A lone histidine sits among the mostly hydrophobic side chains of the binding site examined here on Prp, the ribosomal processing cysteine protease of Ruminococcus sp. The site is largely helical, with loop tyrosines and several charged residues around it. The starting design was an 83-residue minibinder that met this surface with its second and third helices.

Target sequence: MIKAEFFLKNSRFSGFRISGHSGYSDEGSDIVCASVSSAAMLTANMITDDFRIDASVSAENKILELKTKNIPDDSPAYRIINALYSHLDFIEQEYGDFITLRIIDNTEV

Starting binder: SAEELERRRRRKIAEINELIAELEAELAEFPPGDTLARLLRTVLDNAKSIFESVINHITDPEEVNRALAVVIHFLKFIRSLLN

Predicted complex (target, then binder):
């Protein structure tokens, strides 16, 4: 099962962590893993390389993590992370046995 | 019904082809050698590979329709990041 955790800070997404594997795949491709990993990697790279947001990105041991520090209030980074959340939420609705989403409020962690 | 599922399948394939064409056109507007364009090319190619695998390997009509819906959402996600 894929675990997708979205970090919330002051009511806005500040990052995410994607871990595990779907276990979906008998015939055809593992569309759950492929869609999740490609979407998450695109999002992380846009935030760090295109928007130049101060962030830590790690992709070790099949865990992809993005943690941002100071996203400007008017940055498109908030919209981008929210778009990733919405996409993974759709995948969970269609493939709920293979992916789970959680929101982790880090405002007081 | 089998007829309705096949109609939905054809409709989704047509939508996917339209979305791919739209994204290809947007990618063509990037300068040569652009780093974001290379990343987007890789991700779009992955989406196209998923699409081809779905239509070539999934035989169950309900499963193929579910998988095509994910491909559509993935392409729309990519598009949303460009706009």
């Amino acid at each position: 099962m894929i675990k997708a955790e979205f970090f919330l800070k002051n009511s806005r997404f500040s990052g995410f962590r994607i871990s595990g594997h779907s276990g979906y795949s008998d015939e055809g491709s593992d569309i759950v893993c492929a869609s999740v990993s490609s979407a998450a990697m695109l999002t992380a790279n846009m935030i760090t390389d295109d928007f130049r947001i101060d962030a830590s990105v790690s992709a070790e041991n099949k865990i992809l993590e993005l943690k941002t520090k100071n996203i400007p209030d008017d940055s498109p980074a908030y919209r981008i992370i929210n778009a990733l959340y919405s996409h993974l939420d759709f995948i969970e609705q269609e493939y709920g046995d293979f992916i789970t989403l959680r929101i982790i409020d880090n405002t007081e962690v | 019904s089998a007829e309705e599922l096949e109609r939905r399948r054809r409709r989704k394939i047509a939508e996917i082809n339209e979305l791919i064409a739209e994204l290809e056109a947007e990618l063509a507007e990037f300068p040569p050698g652009d780093t974001l364009a290379r990343l987007l090319r890789t991700v779009l190619d992955n989406a196209k590979s998923i699409f081809e695998s779905v239509i070539n390997h999934i035989t169950d009509p309900e499963e193929v329709n579910r998988a095509l819906a994910v491909v559509i959402h993935f392409l729309k996600f990519i598009r949303s990041l460009l706009n």

All structures were computed, and every effect comes from comparing modelled interfaces rather than from measurement. Each mutant was built on the best design so far, called the parent sequence, and compared with it. Its replacements were carried forward only if predicted binding improved.

## R66->F

The R66->F mutant showed far poorer predicted binding. On binder helix 3, R66 had rested against target E94 and Y95, whereas the mutant could not be placed reliably on the target at all. A rigid, uncharged ring may be a poor substitute for a flexible, positive side chain beside a glutamate.

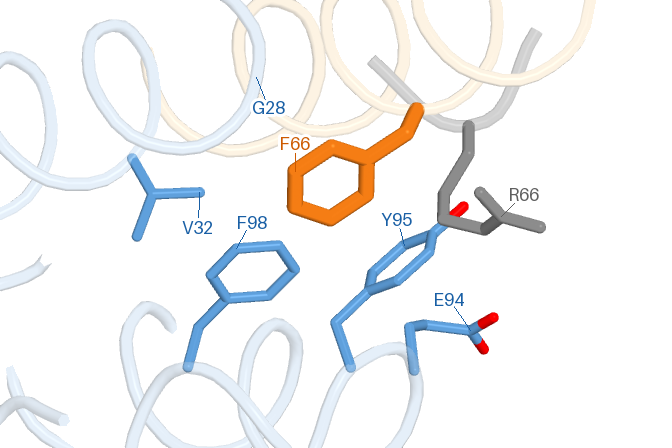
Binder R66->F near target E94 and Y95, with the old side chain in gray, the new one in orange and target residues in blue. Here and below, any dashes link polar atoms that lie close in one sampled model; some don't hold up in repeat predictions, and the text doesn't count them.

## L39->I and L40->M

With L39->I and L40->M together on helix 2, predicted binding deteriorated sharply. Binder I39 still touched target N45 but lost the leucine's contact with L42, while M40 kept its own contact with that residue. Isoleucine branches close to the backbone and may have fitted less well, although neither replacement was tested alone.

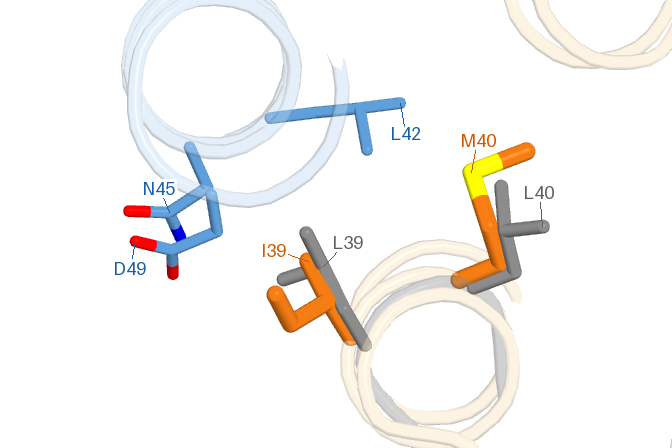
Binder L39->I and L40->M with target L42, N45 and D49.

## T35->S

Following T35->S, the complex showed improved predicted binding. Neither side chain at this helix 2 position made a persistent contact with the target, so the contacts did not explain the gain. The mutant became the parent sequence.

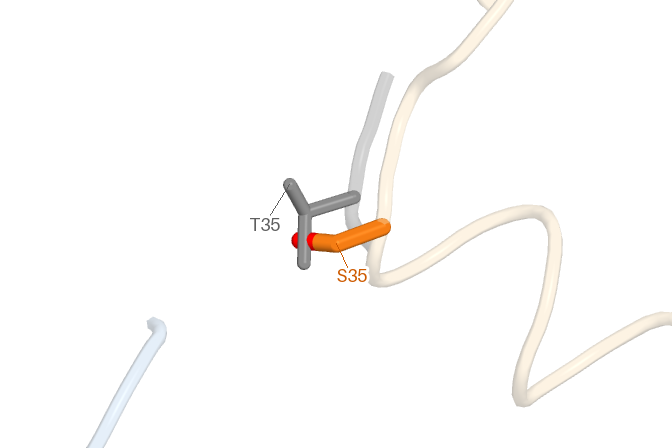
Binder T35->S, with no target residue near enough to be drawn.

## L81->W

The L81->W mutant was predicted to bind much more poorly. Near the end of helix 3, L81 had nestled against target L42, M46 and I80, and tryptophan kept these partners and added T43. Binder L36 and L39 also reached target M46, but the backbone hydrogen bond from binder S80 to target R79 disappeared, as did the contact of binder R66 with target E94. The large ring probably shifted the helix out of position.

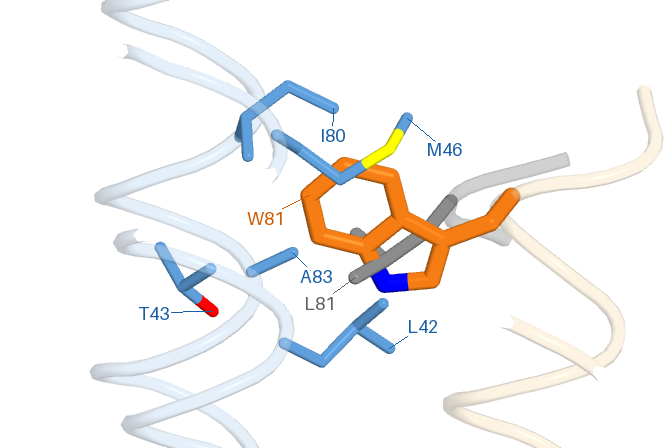
Binder L81->W among target L42, T43, M46 and I80.

## S80->D

With S80->D, predicted binding held about steady. Both residues formed a hydrogen bond to target R79 through the backbone of helix 3, which may explain why the side chain mattered little. The added negative charge produced no salt bridge to the arginine.

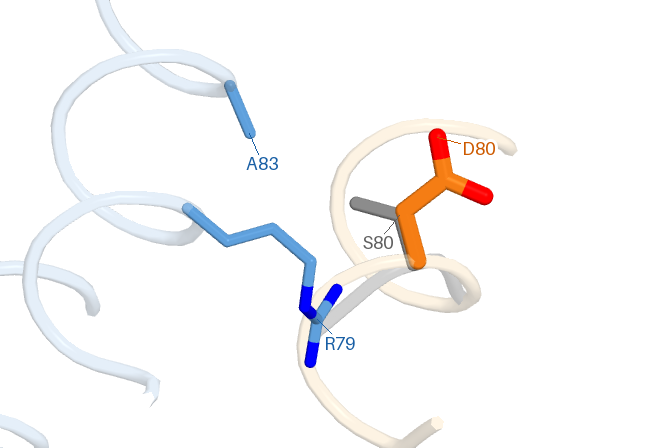
Binder S80->D beside target R79 and A83.

## A69->V

Following A69->V, the modelled complex showed impaired binding. Valine lay against target F90 as alanine had, but binder R66, one turn away on helix 3, lost contact with target E94. The extra bulk may have pushed this stretch of helix slightly away from the target.

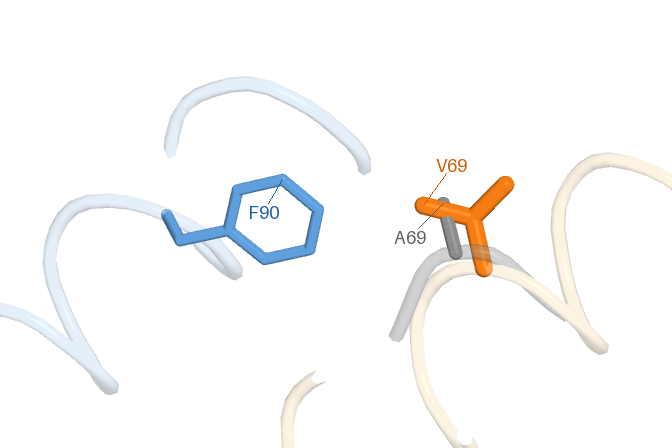
Binder A69->V next to target F90.

## V70->F

The V70->F mutant showed far poorer predicted binding. Valine on helix 3 had touched target Y95, and phenylalanine extended to I31, S35 and I91 as well. Binder S53 gained a hydrogen bond to target S29, but binder R66, A69 and F74 lost contact with target Y95, F90 and S38, respectively. The rigid ring apparently reached into this pocket at its neighbours' expense.

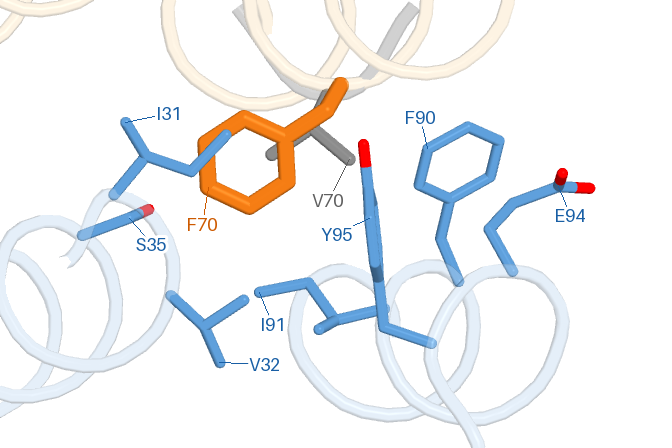
Binder V70->F surrounded by target I31, S35, I91 and Y95.

## L81->R

With L81->R, predicted binding fell steeply. Arginine still lay against target L42, M46 and I80, but these nonpolar residues offered no partner for its charge, a likely cause of the loss. Binder S80 lost its backbone hydrogen bond to target R79, as it had with tryptophan, and binder A69 parted from target F90.

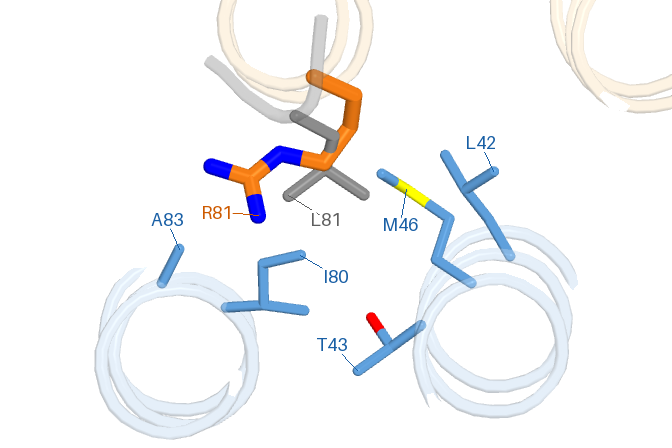
Binder L81->R among target L42, M46 and I80.

## L39->R

Following L39->R, the complex was predicted to bind better. Arginine preserved the leucine's contacts with target L42 and N45 and added salt bridges to D49 and D50. Nearby, binder L36 gained contacts with target M46 and D50. Arginine probably suited this boundary because its hydrocarbon stem could cover nonpolar surface while its charged tip reached the aspartates. The replacement joined T35->S in the parent sequence.

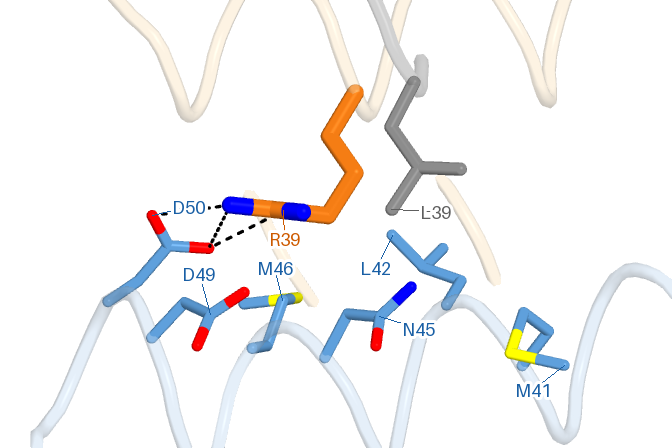
Binder L39->R with target L42, N45, D49 and D50.

## I50->L

The I50->L mutant showed essentially unchanged predicted binding. Isoleucine on helix 2 had touched target I31, A34 and S35, whereas leucine kept only I31. Binder V54 and V70 also lost contact with target I31 and E94, respectively. These losses had little net effect, suggesting some tolerance for a similarly sized hydrophobic residue here.

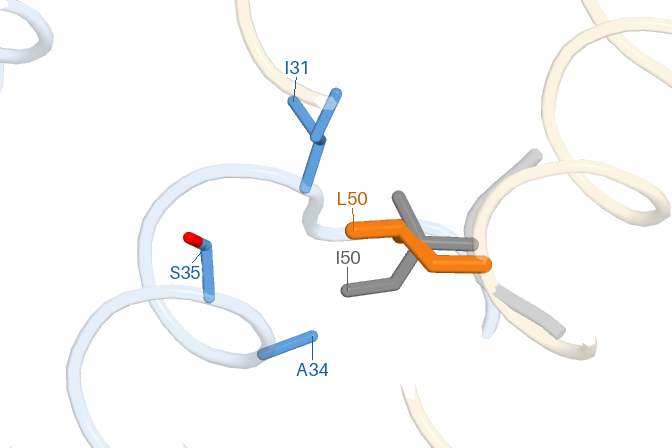
Binder I50->L facing target I31, A34 and S35.

## E63->D

With E63->D, computed binding remained about level. The shorter side chain on helix 3 gave up the glutamate's hydrogen bond to target Y24 and only grazed Y95. That bond to a loop at the edge of the site therefore seemed to contribute little.

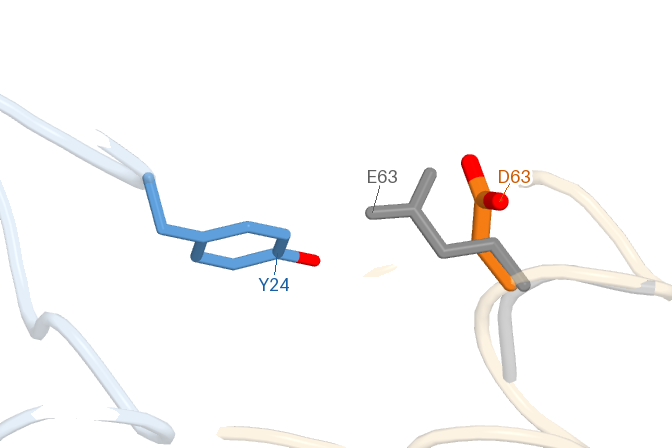
Binder E63->D near target Y24.

## S53->Q and R66->M

Following S53->Q and R66->M, predicted binding was impaired. On helix 2, binder Q53 kept the serine's hydrogen bond to target S29 and also rested against it. Binder M66 retained contact with target E94 and Y95, while V54 and V70 lost contact with target I31 and E94, respectively. Removing the positive charge beside E94 may have been costly, as with R66->F, but the two replacements could not be separated.

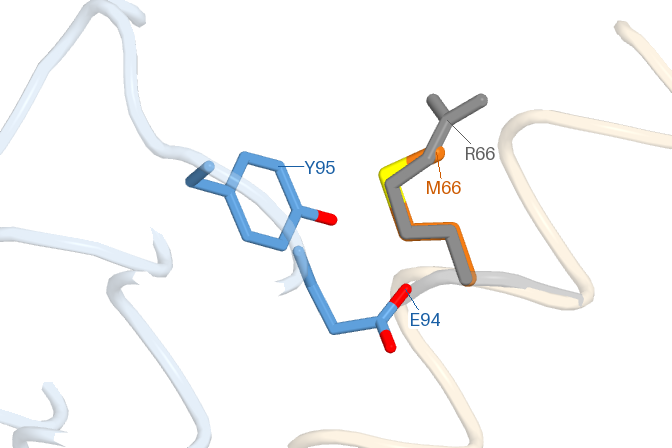
Binder R66->M beside target E94 and Y95.

## R39->L and F74->V

The mutant combining R39->L and F74->V showed much poorer predicted binding. Restoring leucine removed the salt bridges to target D49 and D50, undoing an earlier gain. On helix 3, F74 had spanned target S35, S38, A39 and H87, whereas valine reached only S35 and H87. Binder N46 lost its hydrogen bond to target S38, and binder I50 and V54 also lost contacts. An underfilled space at position 74 probably added to the cost of the reversion.

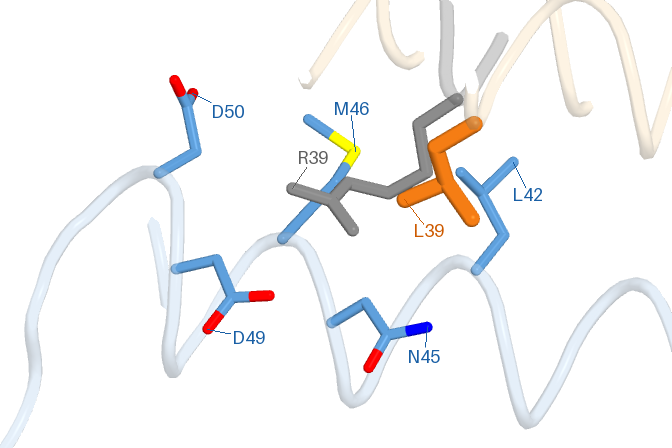
Binder R39->L with target L42, N45, D49 and D50.

## V70->M and F74->H

With V70->M and F74->H, predicted binding improved. Binder M70 gave up the valine's contact with target E94 but kept Y95 and extended to I31, V32, S35 and I91. Being flexible, methionine may have settled into this pocket more easily than phenylalanine had. Binder H74 no longer touched target S38 or A39, but it lay against S35 and H87 and formed hydrogen bonds to both, which phenylalanine's ring cannot do. Neither replacement could be credited alone, and both entered the parent sequence.

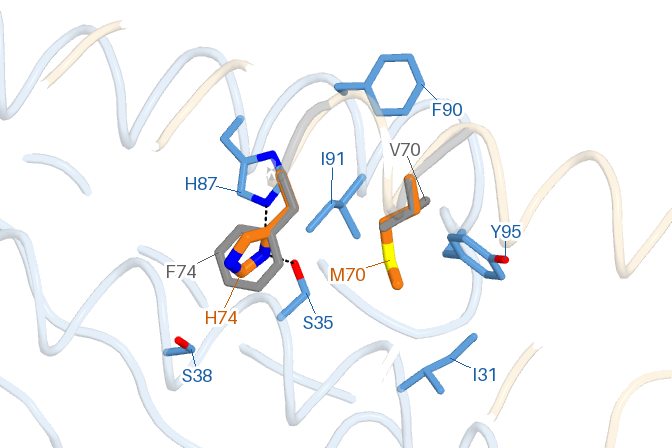
Binder V70->M and F74->H with target I31, S35, H87, I91 and Y95.

## A67->K and F77->M

Following A67->K and F77->M on helix 3, the complex showed weaker predicted binding. Binder K67 touched target G28 and I31 but lacked the alanine's backbone hydrogen bond to Y95. Binder M77 kept the phenylalanine's contacts with target A39, A83 and H87 but lost L84. Target I31 met binder S53 and I58 instead of I50, and binder N46 lost its hydrogen bond to target S38. Either crowding at 67 or poorer filling at 77 could have been responsible.

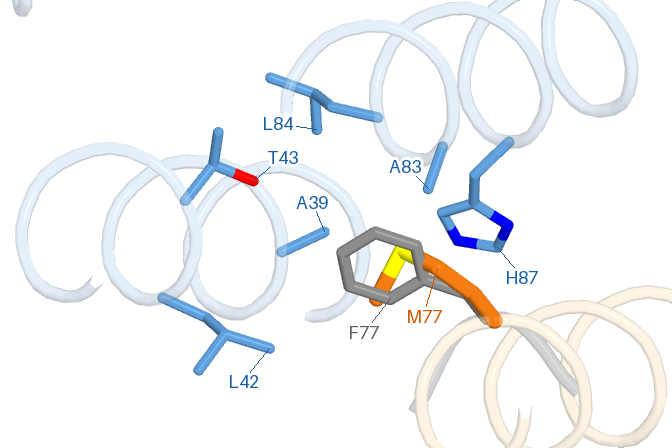
Binder F77->M among target A39, A83, L84 and H87.

## S35->N

The S35->N mutant was predicted to bind about as well as the parent sequence. Both small polar side chains only brushed target D50, consistent with a position on the fringe of the interface.

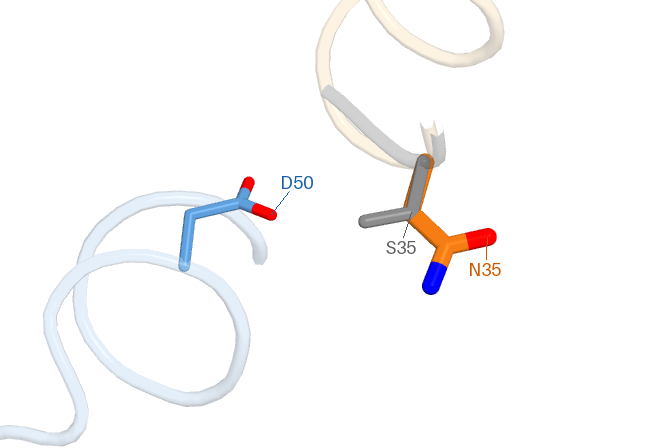
Binder S35->N near target D50.

## A67->L

With A67->L, predicted binding deteriorated. Leucine touched target I31 and Y95, but the backbone hydrogen bond to Y95 was lost. Binder R66 parted from target E94 and Y95, and binder I58 replaced I50 against target I31. The resemblance to the lysine mutant suggested that larger side chains here disturbed the close approach of helix 3.

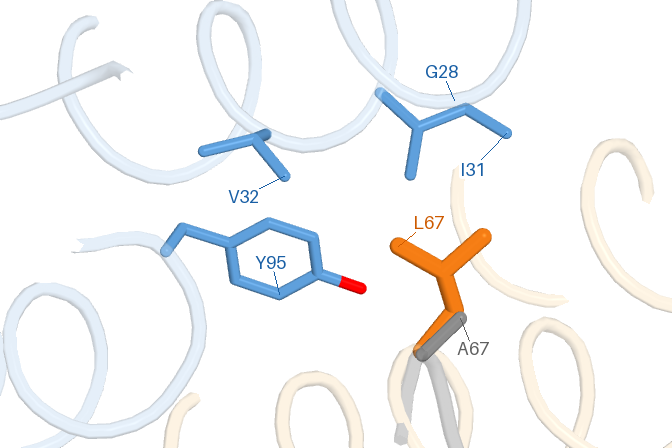
Binder A67->L near target G28, I31, V32 and Y95.

## Final design and preferences of the site

The best design carried T35->S, L39->R, V70->M and F74->H. It had a confidently modelled interface and was predicted to bind far better than the starting design.

Final binder: SAEELERRRRRKIAEINELIAELEAELAEFPPGDSLARRLRTVLDNAKSIFESVINHITDPEEVNRALAMVIHHLKFIRSLLN

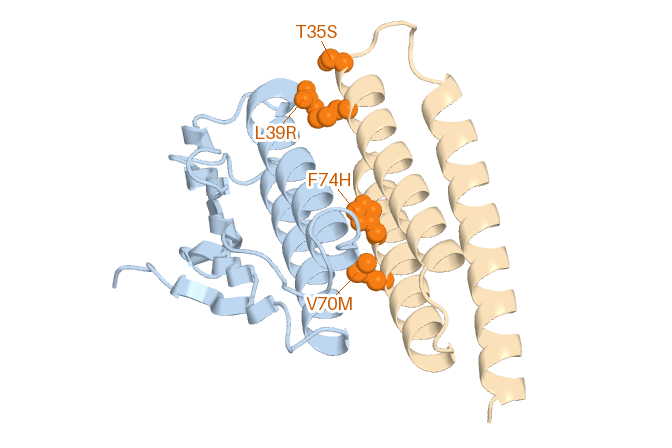
The final complex, with the target in pale blue, the binder in pale orange and side chains that differ from the start as orange spheres.

On binder helix 3, the predictions favored flexible, hydrophobic M70 in the pocket of target I31, V32, I91 and Y95, paired with H74 hydrogen bonding to target S35 and H87. Binder H73 and F77 completed the packing around that histidine, and L81 suited the nonpolar patch of target L42, M46 and I80. On helix 2, binder L40 and V43 covered target L42, and N46 bonded to target S38, though none was varied alone.

Positive charge was favored next to acidic residues, with binder R39 at target D49 and D50 and, less certainly, binder R66 beside target E94. Binder position 35 did better with serine or asparagine than with threonine, and conservative changes at 50 and 63, or aspartate at 80, made little difference. The predictions argued against side chains larger than alanine at 67 and 69, phenylalanine at 66 or 70, and bulk or charge at 81. Extra contacts from a larger side chain did not pay when they came at the cost of neighbouring interactions.